The target is a chitin-binding peritrophin-A domain-containing protein from Chitinophaga, or possibly one domain of it: MKKQILKWSAMLMMTAALTTTFITPSTAYPVGSCYDPYGGKRNTLPDDTYCHVFYTCDDWYQPVMHECPWGLVFDMQLEVCNWPEFSQTWPWCW

The starting binder is a nanobody of 125 residues: QVQLVESGGGSVQAGGSLRLSCAASGQTSSIKLMGWFRQAPGKEREGVAALDTAKGNTYYADSVKGRFTVSLDNAKNTVYLQMNSLKPEDTALYYCAAIALDEDSDDPYAQKAYWGQGTQVTVSA

Co-folded model of the target and the binder:
Amino acid sequence: MKKQILKWSAMLMMTAALTTTFITPSTAYPVGSCYDPYGGKRNTLPDDTYCHVFYTCDDWYQPVMHECPWGLVFDMQLEVCNWPEFSQTWPWCW
Amino acid sequence: QVQLVESGGGSVQAGGSLRLSCAASGQTSSIKLMGWFRQAPGKEREGVAALDTAKGNTYYADSVKGRFTVSLDNAKNTVYLQMNSLKPEDTALYYCAAIALDEDSDDPYAQKAYWGQGTQVTVSA
Repeated sequence: MKKQILKWSAMLMMTAALTTTFITPSTAYPVGSCYDPYGGKRNTLPDDTYCHVFYTCDDWYQPVMHECPWGLVFDMQLEVCNWPEFSQTWPWCW
Repeated sequence: QVQLVESGGGSVQAGGSLRLSCAASGQTSSIKLMGWFRQAPGKEREGVAALDTAKGNTYYADSVKGRFTVSLDNAKNTVYLQMNSLKPEDTALYYCAAIALDEDSDDPYAQKAYWGQGTQVTVSA
């Protein structure tokens, strides 16, 4: 006699899969690491989602989040906030 | 804090030249970028030219490349916009702008944009 346990497990997995279809809001996250590959500490990191967000690296190599002023984006080449028209940043930011 | 004062605006005929000046005062050592923007009546403000203060890299809108030149006099904390071969389409209120560290913030990396009051440039056909 086969038990109905396998049928109930399949139903639980289906309901869990349905609950994961909601779109979650994007969150800020740093691109790369505060550890540079040659043993130093990176000065800044860009954000993977928001063009106005950047990070500095503290003494424990942890990213610390900062925001550019309204209307400015982080320029990855200059490592400062800049106007979008003049900024060297991710292609999707311009 | 940073204060910006523009000068050099005026009226010229098409094909003429003007030089705008923007003198920065206050905490000028905190300035990272200086630039020029313009706004014609009924239009959105647009970037014209900018200069980073550390390396002197310059940036231009496509509509002004080859005609306008931005430059910096570090000793006077003054940015210039040399405008040659002016067209009626260049008629606008020209603003100087700067990006500097925000000295009033608890965050030593905070930055702020500063704007001048603008100087009018009028180019007649």

The site on the target includes Phe54, Thr56, His66, Leu72, Val80, Cys81 and Asn82 in strands, and Pro69, Gln77, Leu78, Trp83, Glu85 and Phe86 in loops. The nanobody meets it with its three binding loops, CDR1, CDR2 and CDR3, and part of its framework. Residues are numbered sequentially along each chain, not by an antibody scheme.

All structures and binding changes here come from computation, not from the lab. Each mutant is built on the current lead, the best design so far, and compared with it.

In the starting binder, Leu33 in CDR1 rests on the target's Asn82, and Tyr109 in CDR3 on its Thr56 and His66. Would L33P with Y109L tighten or loosen the grip? Loosen it, the prediction says. No reliable pose emerges, so there are no new contacts to read. Proline may strain CDR1, or leucine may be a poor substitute for an aromatic ring.

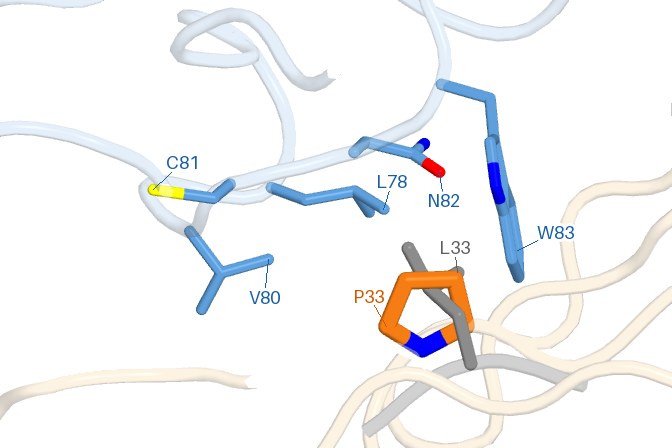
L33P near the target's Val80, Asn82 and Trp83, with the old side chain in gray, the new one in orange and target residues in blue. These views use one predicted model apiece and draw its polar contacts as dashes; the text follows the consensus of the predictions, so the two can differ.

Does L33Q, at that same Asn82 contact, reduce the hold when paired with Y59S, which removes a CDR2 ring lying against the target's Phe86? No, the predicted hold becomes firmer, and this mutant becomes the current lead. Gln33 touches both Asn82 and Trp83, while Ser59 still meets Phe86. The binder's Ala50 gains Trp83, although its Lys32 loses Val80. Less bulk at 59 may let the surfaces settle together, but either substitution could be responsible.

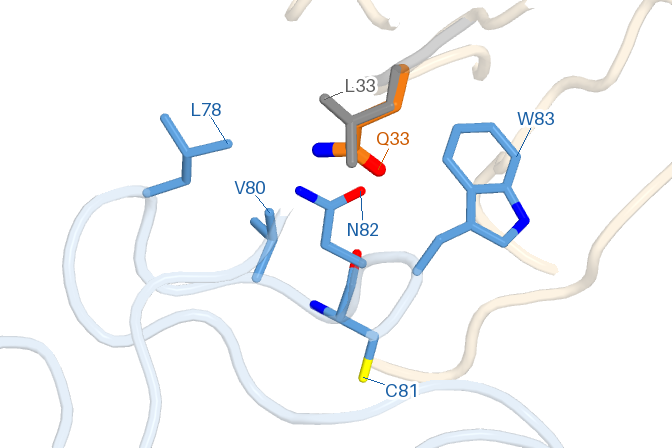
L33Q beside the target's Asn82 and Trp83.

What are Q33Y and A97P likely to do, given that Gln33 touches the target's Asn82 and Trp83, and Ala97 in CDR3 also touches Trp83? They are predicted to diminish binding greatly. The complex cannot be placed with confidence. Tyrosine may crowd the site, and proline, lacking a backbone NH, may disturb the strand leading into CDR3.

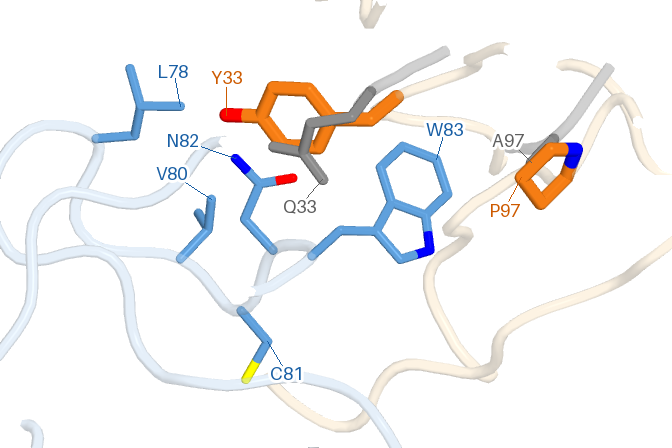
Q33Y and A97P around the target's Asn82 and Trp83.

Would S59G, at the contact with the target's Phe86, and Y109R, at the contact with its Thr56 and His66, tighten or loosen the grip? The modelled grip loosens. Gly59 only grazes Phe86. Arg109 keeps Thr56 and hydrogen-bonds to the target's Asn43, but leaves His66. The new bond apparently does not repay the lost packing.

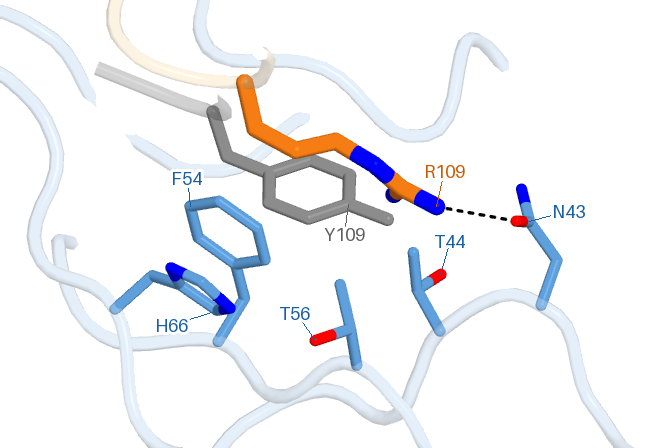
Y109R among the target's Asn43, Thr56 and His66.

Is the hold reduced by Q33L, which returns leucine to the spot against the target's Asn82 and Trp83, together with Y109G, which strips the ring from Thr56 and His66? Yes, the computed hold is reduced. Leu33 keeps both contacts, and the binder's Lys32 regains Val80, but Gly109 hardly reaches the target's Phe54, Thr56 or His66. The missing ring is the likelier cause.

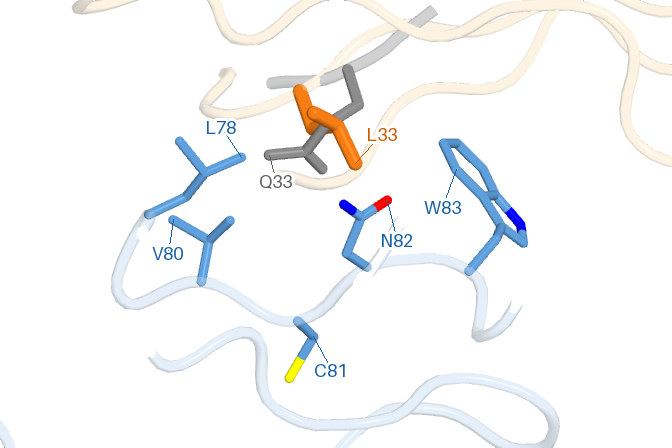
Q33L beside the target's Val80, Asn82 and Trp83.

Met34 in CDR1 only brushes the target's Trp83, whereas Ile99 in CDR3 sits against Leu72, Asn82 and Trp83. What are M34L and I99L likely to do to binding? Likely nothing, by the prediction, and the current lead stays. Each leucine repeats its predecessor's contacts, as might be expected when hydrophobic side chains of similar size are exchanged.

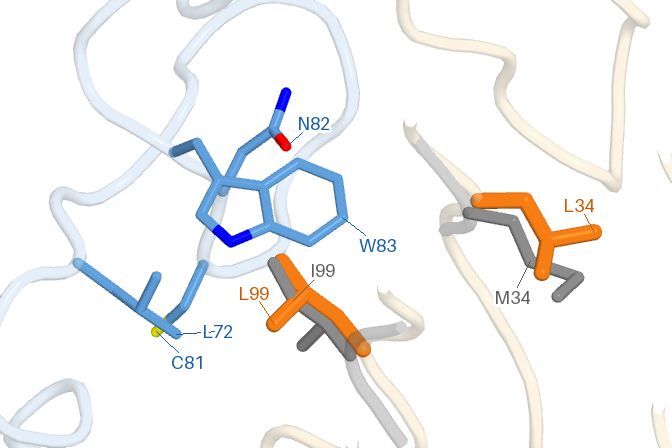
I99L and M34L with the target's Leu72, Asn82 and Trp83.

Asp52 in CDR2 lies against the target's Leu78. Would lengthening it with D52E, while Y109N replaces the ring on Thr56 and His66, tighten or loosen the grip? Loosen it considerably, according to the prediction. Glu52 still touches Leu78, and Asn109 packs against and hydrogen-bonds to His66 but loses Thr56. The smaller footprint at 109 may matter, though the contacts do not explain so large a drop.

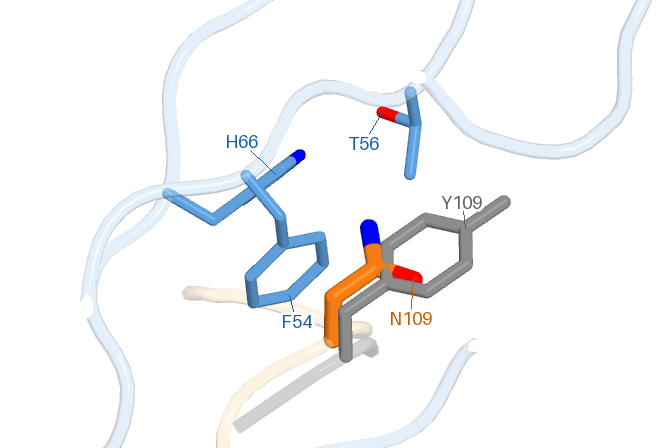
Y109N near the target's Phe54, Thr56 and His66.

Does the hold suffer from A97G, which removes a methyl group touching the target's Trp83, plus D107E, which extends a CDR3 residue that packs against and hydrogen-bonds to His66? No, the predicted hold is about the same, and neither is kept. Gly97 and the binder's Ala50 withdraw from Trp83, and Glu107 finds no lasting partner. Meanwhile, the binder's Arg45 forms a salt bridge with the target's Glu85, and its Trp115 meets Trp83, which may offset the losses.

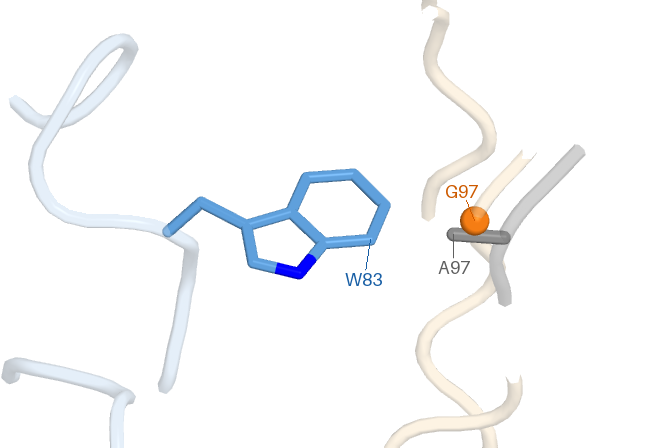
A97G beside the target's Trp83.

What should we expect from M34L, at the fringe of the target's Trp83, combined with A113L, at a CDR3 position with no stable target contact? Predicted binding is enhanced, and both substitutions enter the current lead. Leu34 remains peripheral, but Leu113 now reaches Trp83. Since M34L made no apparent difference alongside I99L, the gain probably comes from laying a larger hydrophobic side chain against the tryptophan's ring.

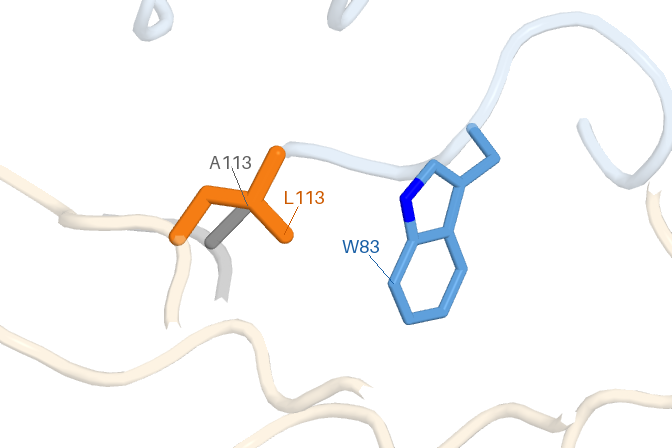
A113L beside the target's Trp83.

Ala50 in CDR2 touches the target's Trp83 and Phe86. Would A50Y tighten or loosen the grip if Y109N also replaces the ring on Thr56 and His66? The computed grip loosens. Tyr50 keeps both contacts and adds packing and a hydrogen bond with Asn82. However, the binder's Gln33 loses Trp83 and a Val80 contact it has in the current lead, and its Asp52 loses Leu78. Asn109 merely skims Phe54 and Thr56. The new tyrosine may push its neighbours away, compounding the loss at 109.

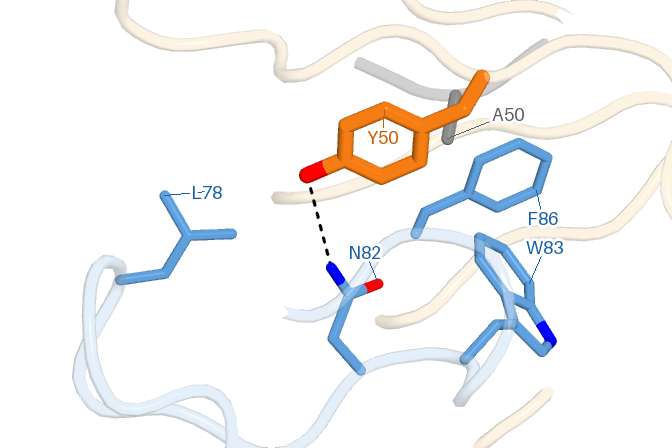
A50Y among the target's Leu78, Asn82, Trp83 and Phe86.

Leu34 makes only glancing contact with the target's Trp83, as does Lys112 in CDR3 with Pro69. Do L34F and K112Y reduce the hold? Yes, the predicted hold weakens. Neither ring engages the target more closely, and the binder's Gln33 loses Val80. Position 34 usually points into a nanobody's core, so extra bulk there might shift CDR1.

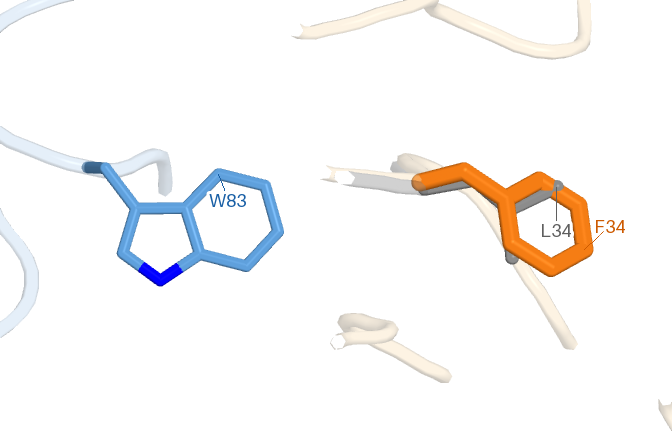
L34F near the target's Trp83.

What are S59M, facing the target's Phe86, and Y109Q, facing its Thr56 and His66, likely to do to binding? They are expected to diminish it. Yet Met59 adds Leu78 to its Phe86 contact, and Gln109 adds Phe54 to Thr56 and His66. The contacts do not explain this result, though flexible chains may fit less snugly than the small serine and rigid ring they replace.

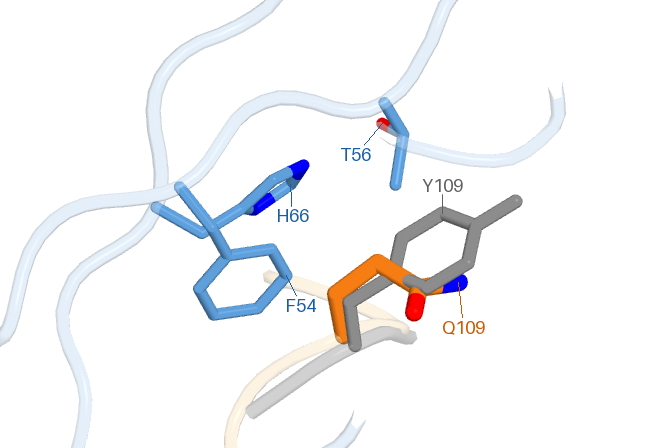
Y109Q among the target's Phe54, Thr56 and His66.

Would L34F, at the edge of the target's Trp83, tighten or loosen the grip in company with Y109N, over Thr56 and His66? Loosen it, in the model. Phe34 stays marginal, Asn109 holds only His66, and the binder's Gln111 loses its hydrogen bond to the backbone of the target's Cys81. Losing the tyrosine may unsettle this stretch of CDR3, although L34F could contribute.

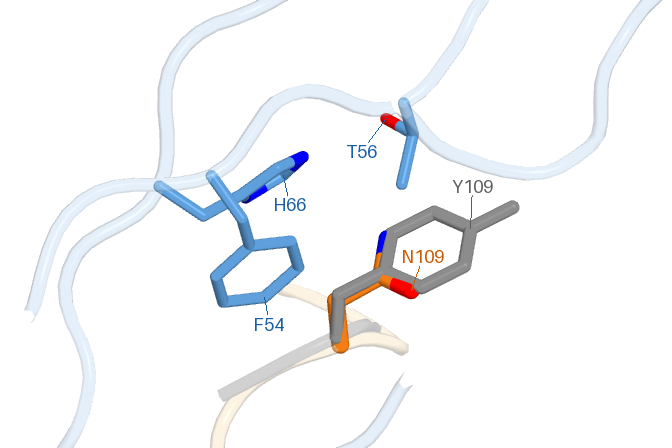
Y109N with the target's Phe54, Thr56 and His66.

Gly35, at the end of CDR1, scarcely meets the target's Trp83, while Ser59 touches Phe86. Do G35N and S59A reduce the hold? Yes, the predicted hold falls sharply, and no dependable pose is found. Serine to alanine is a modest change, so suspicion falls on Asn35, which may need room that Trp83 occupies.

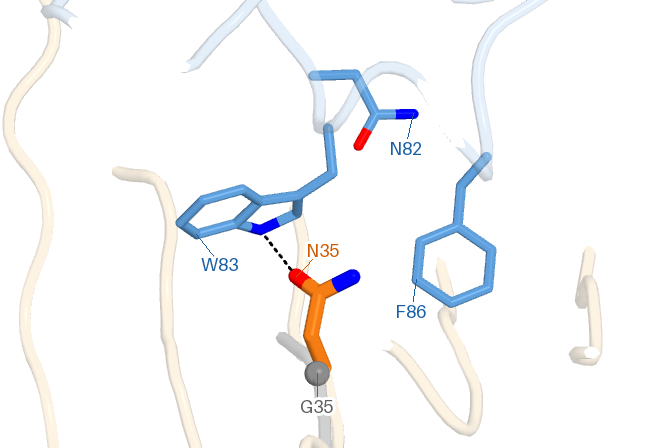
G35N near the target's Asn82, Trp83 and Phe86.

What is the likely effect of L34I, just within reach of the target's Trp83, and I99Y, in the midst of Leu72, Asn82 and Trp83? Binding is predicted to be much weaker, with no trustworthy pose. Leucine appeared to be tolerated at 99, so a tyrosine ring may simply be too large, although isoleucine's branching at 34 could also interfere.

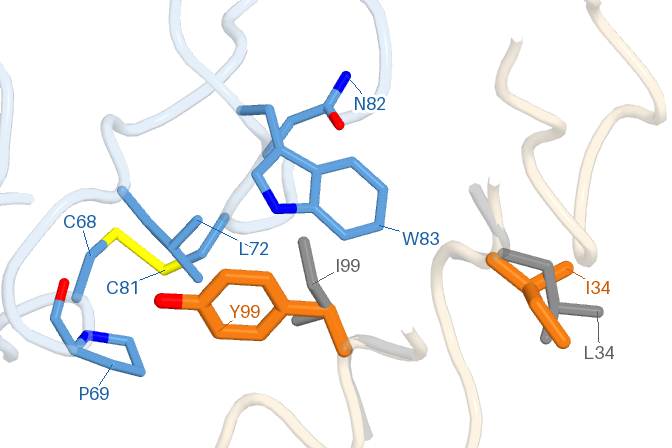
I99Y and L34I laid onto the earlier design's pose, near the target's Leu72, Asn82 and Trp83.

In the current lead, Lys32 in CDR1 has no persistent target contact, and Gln33 touches the target's Val80, Asn82 and Trp83. Would K32A with Q33L tighten or loosen the grip? The predicted grip tightens, making this mutant the current lead. Ala32 settles against Val80, while Leu33 keeps Asn82 and Trp83. A methyl group plausibly suits valine better than a long, charged lysine does, though the two substitutions cannot be credited separately.

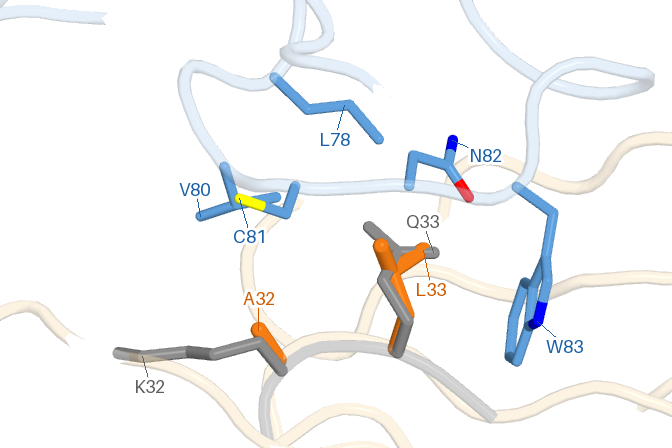
Q33L and K32A beside the target's Val80, Asn82 and Trp83.

Leu34 and Gly35 both make only faint contact with the target's Trp83. Do L34M and G35S reduce the hold? Yes, the computed hold drops steeply, and the binder has no convincing pose. Methionine occupied position 34 in earlier leads, so serine is the likelier problem. As with G35N, there may be no space for a side chain here.

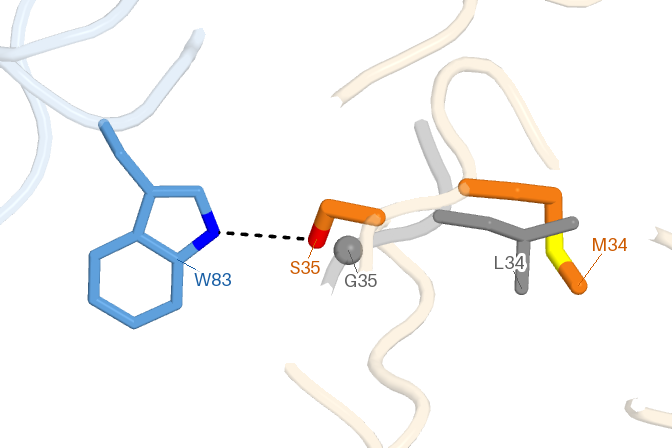
G35S and L34M near the target's Trp83.

What are D52Y, at the contact with the target's Leu78, and A98P, at a CDR3 position that grazes Trp83, likely to do to binding? Diminish it greatly, the prediction suggests. Tyr52 touches both Leu78 and Val80, but Pro98 makes no stable contact, and the binder's Ile99 loses Asn82. Proline may distort the base of CDR3, or position 52 may resist enlargement, which would also fit the mutant carrying D52E.

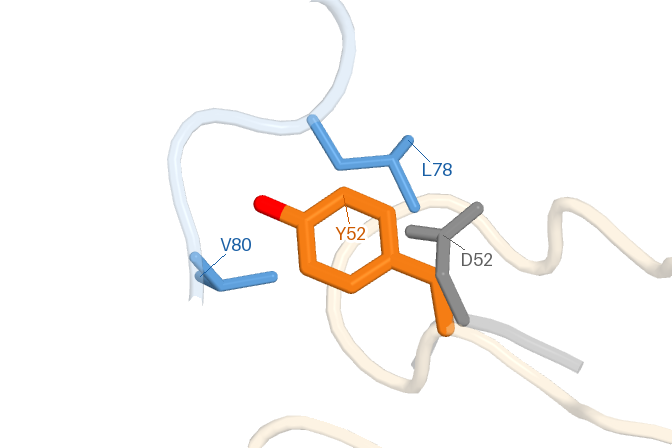
D52Y beside the target's Leu78 and Val80.

The best design overall carries K32A, M34L, Y59S and A113L, with position 33 back at its original leucine: QVQLVESGGGSVQAGGSLRLSCAASGQTSSIALLGWFRQAPGKEREGVAALDTAKGNTSYADSVKGRFTVSLDNAKNTVYLQMNSLKPEDTALYYCAAIALDEDSDDPYAQKLYWGQGTQVTVSA

It is predicted to bind far better than the starting nanobody, although its modelled interface is only moderately confident.

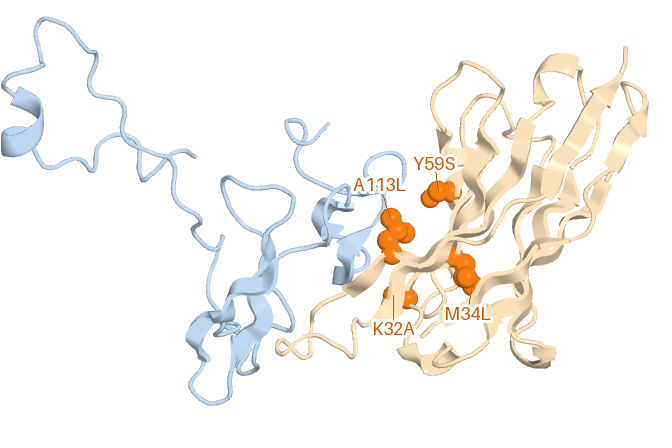
The whole final complex, with the target in pale blue, the binder in pale orange and the side chains that differ from the start as orange spheres.

The predictions favor a binder that surrounds the target's Trp83 with well-fitted hydrophobic side chains: Leu33, the framework's Phe37, Ala50, Ala97, Ile99 and Leu113. Leucine also seems acceptable at 99, and glutamine at 33. Small residues appear to suit the flanks, with Ala32 against the target's Val80 and Ser59 against its Phe86, while the short Asp52 meets Leu78.

They also favor keeping Tyr109 over the target's Thr56 and His66, since every mutant replacing it fares worse, though each carries a second substitution. Hydrogen bonds complete the modelled interface, running from the binder's Asp107 to His66, from its Gln111 and Lys55 to the backbones of Cys81 and Gln77, and from its Gly47 backbone to Glu85.

With the same caution about paired substitutions, the predictions argue against any side chain at Gly35, proline at 33, 97 or 98, aromatic rings at 33, 34, 50 or 99, and larger residues at 52. They favor filling the space beside Trp83 and Val80 without displacing the contacts already there.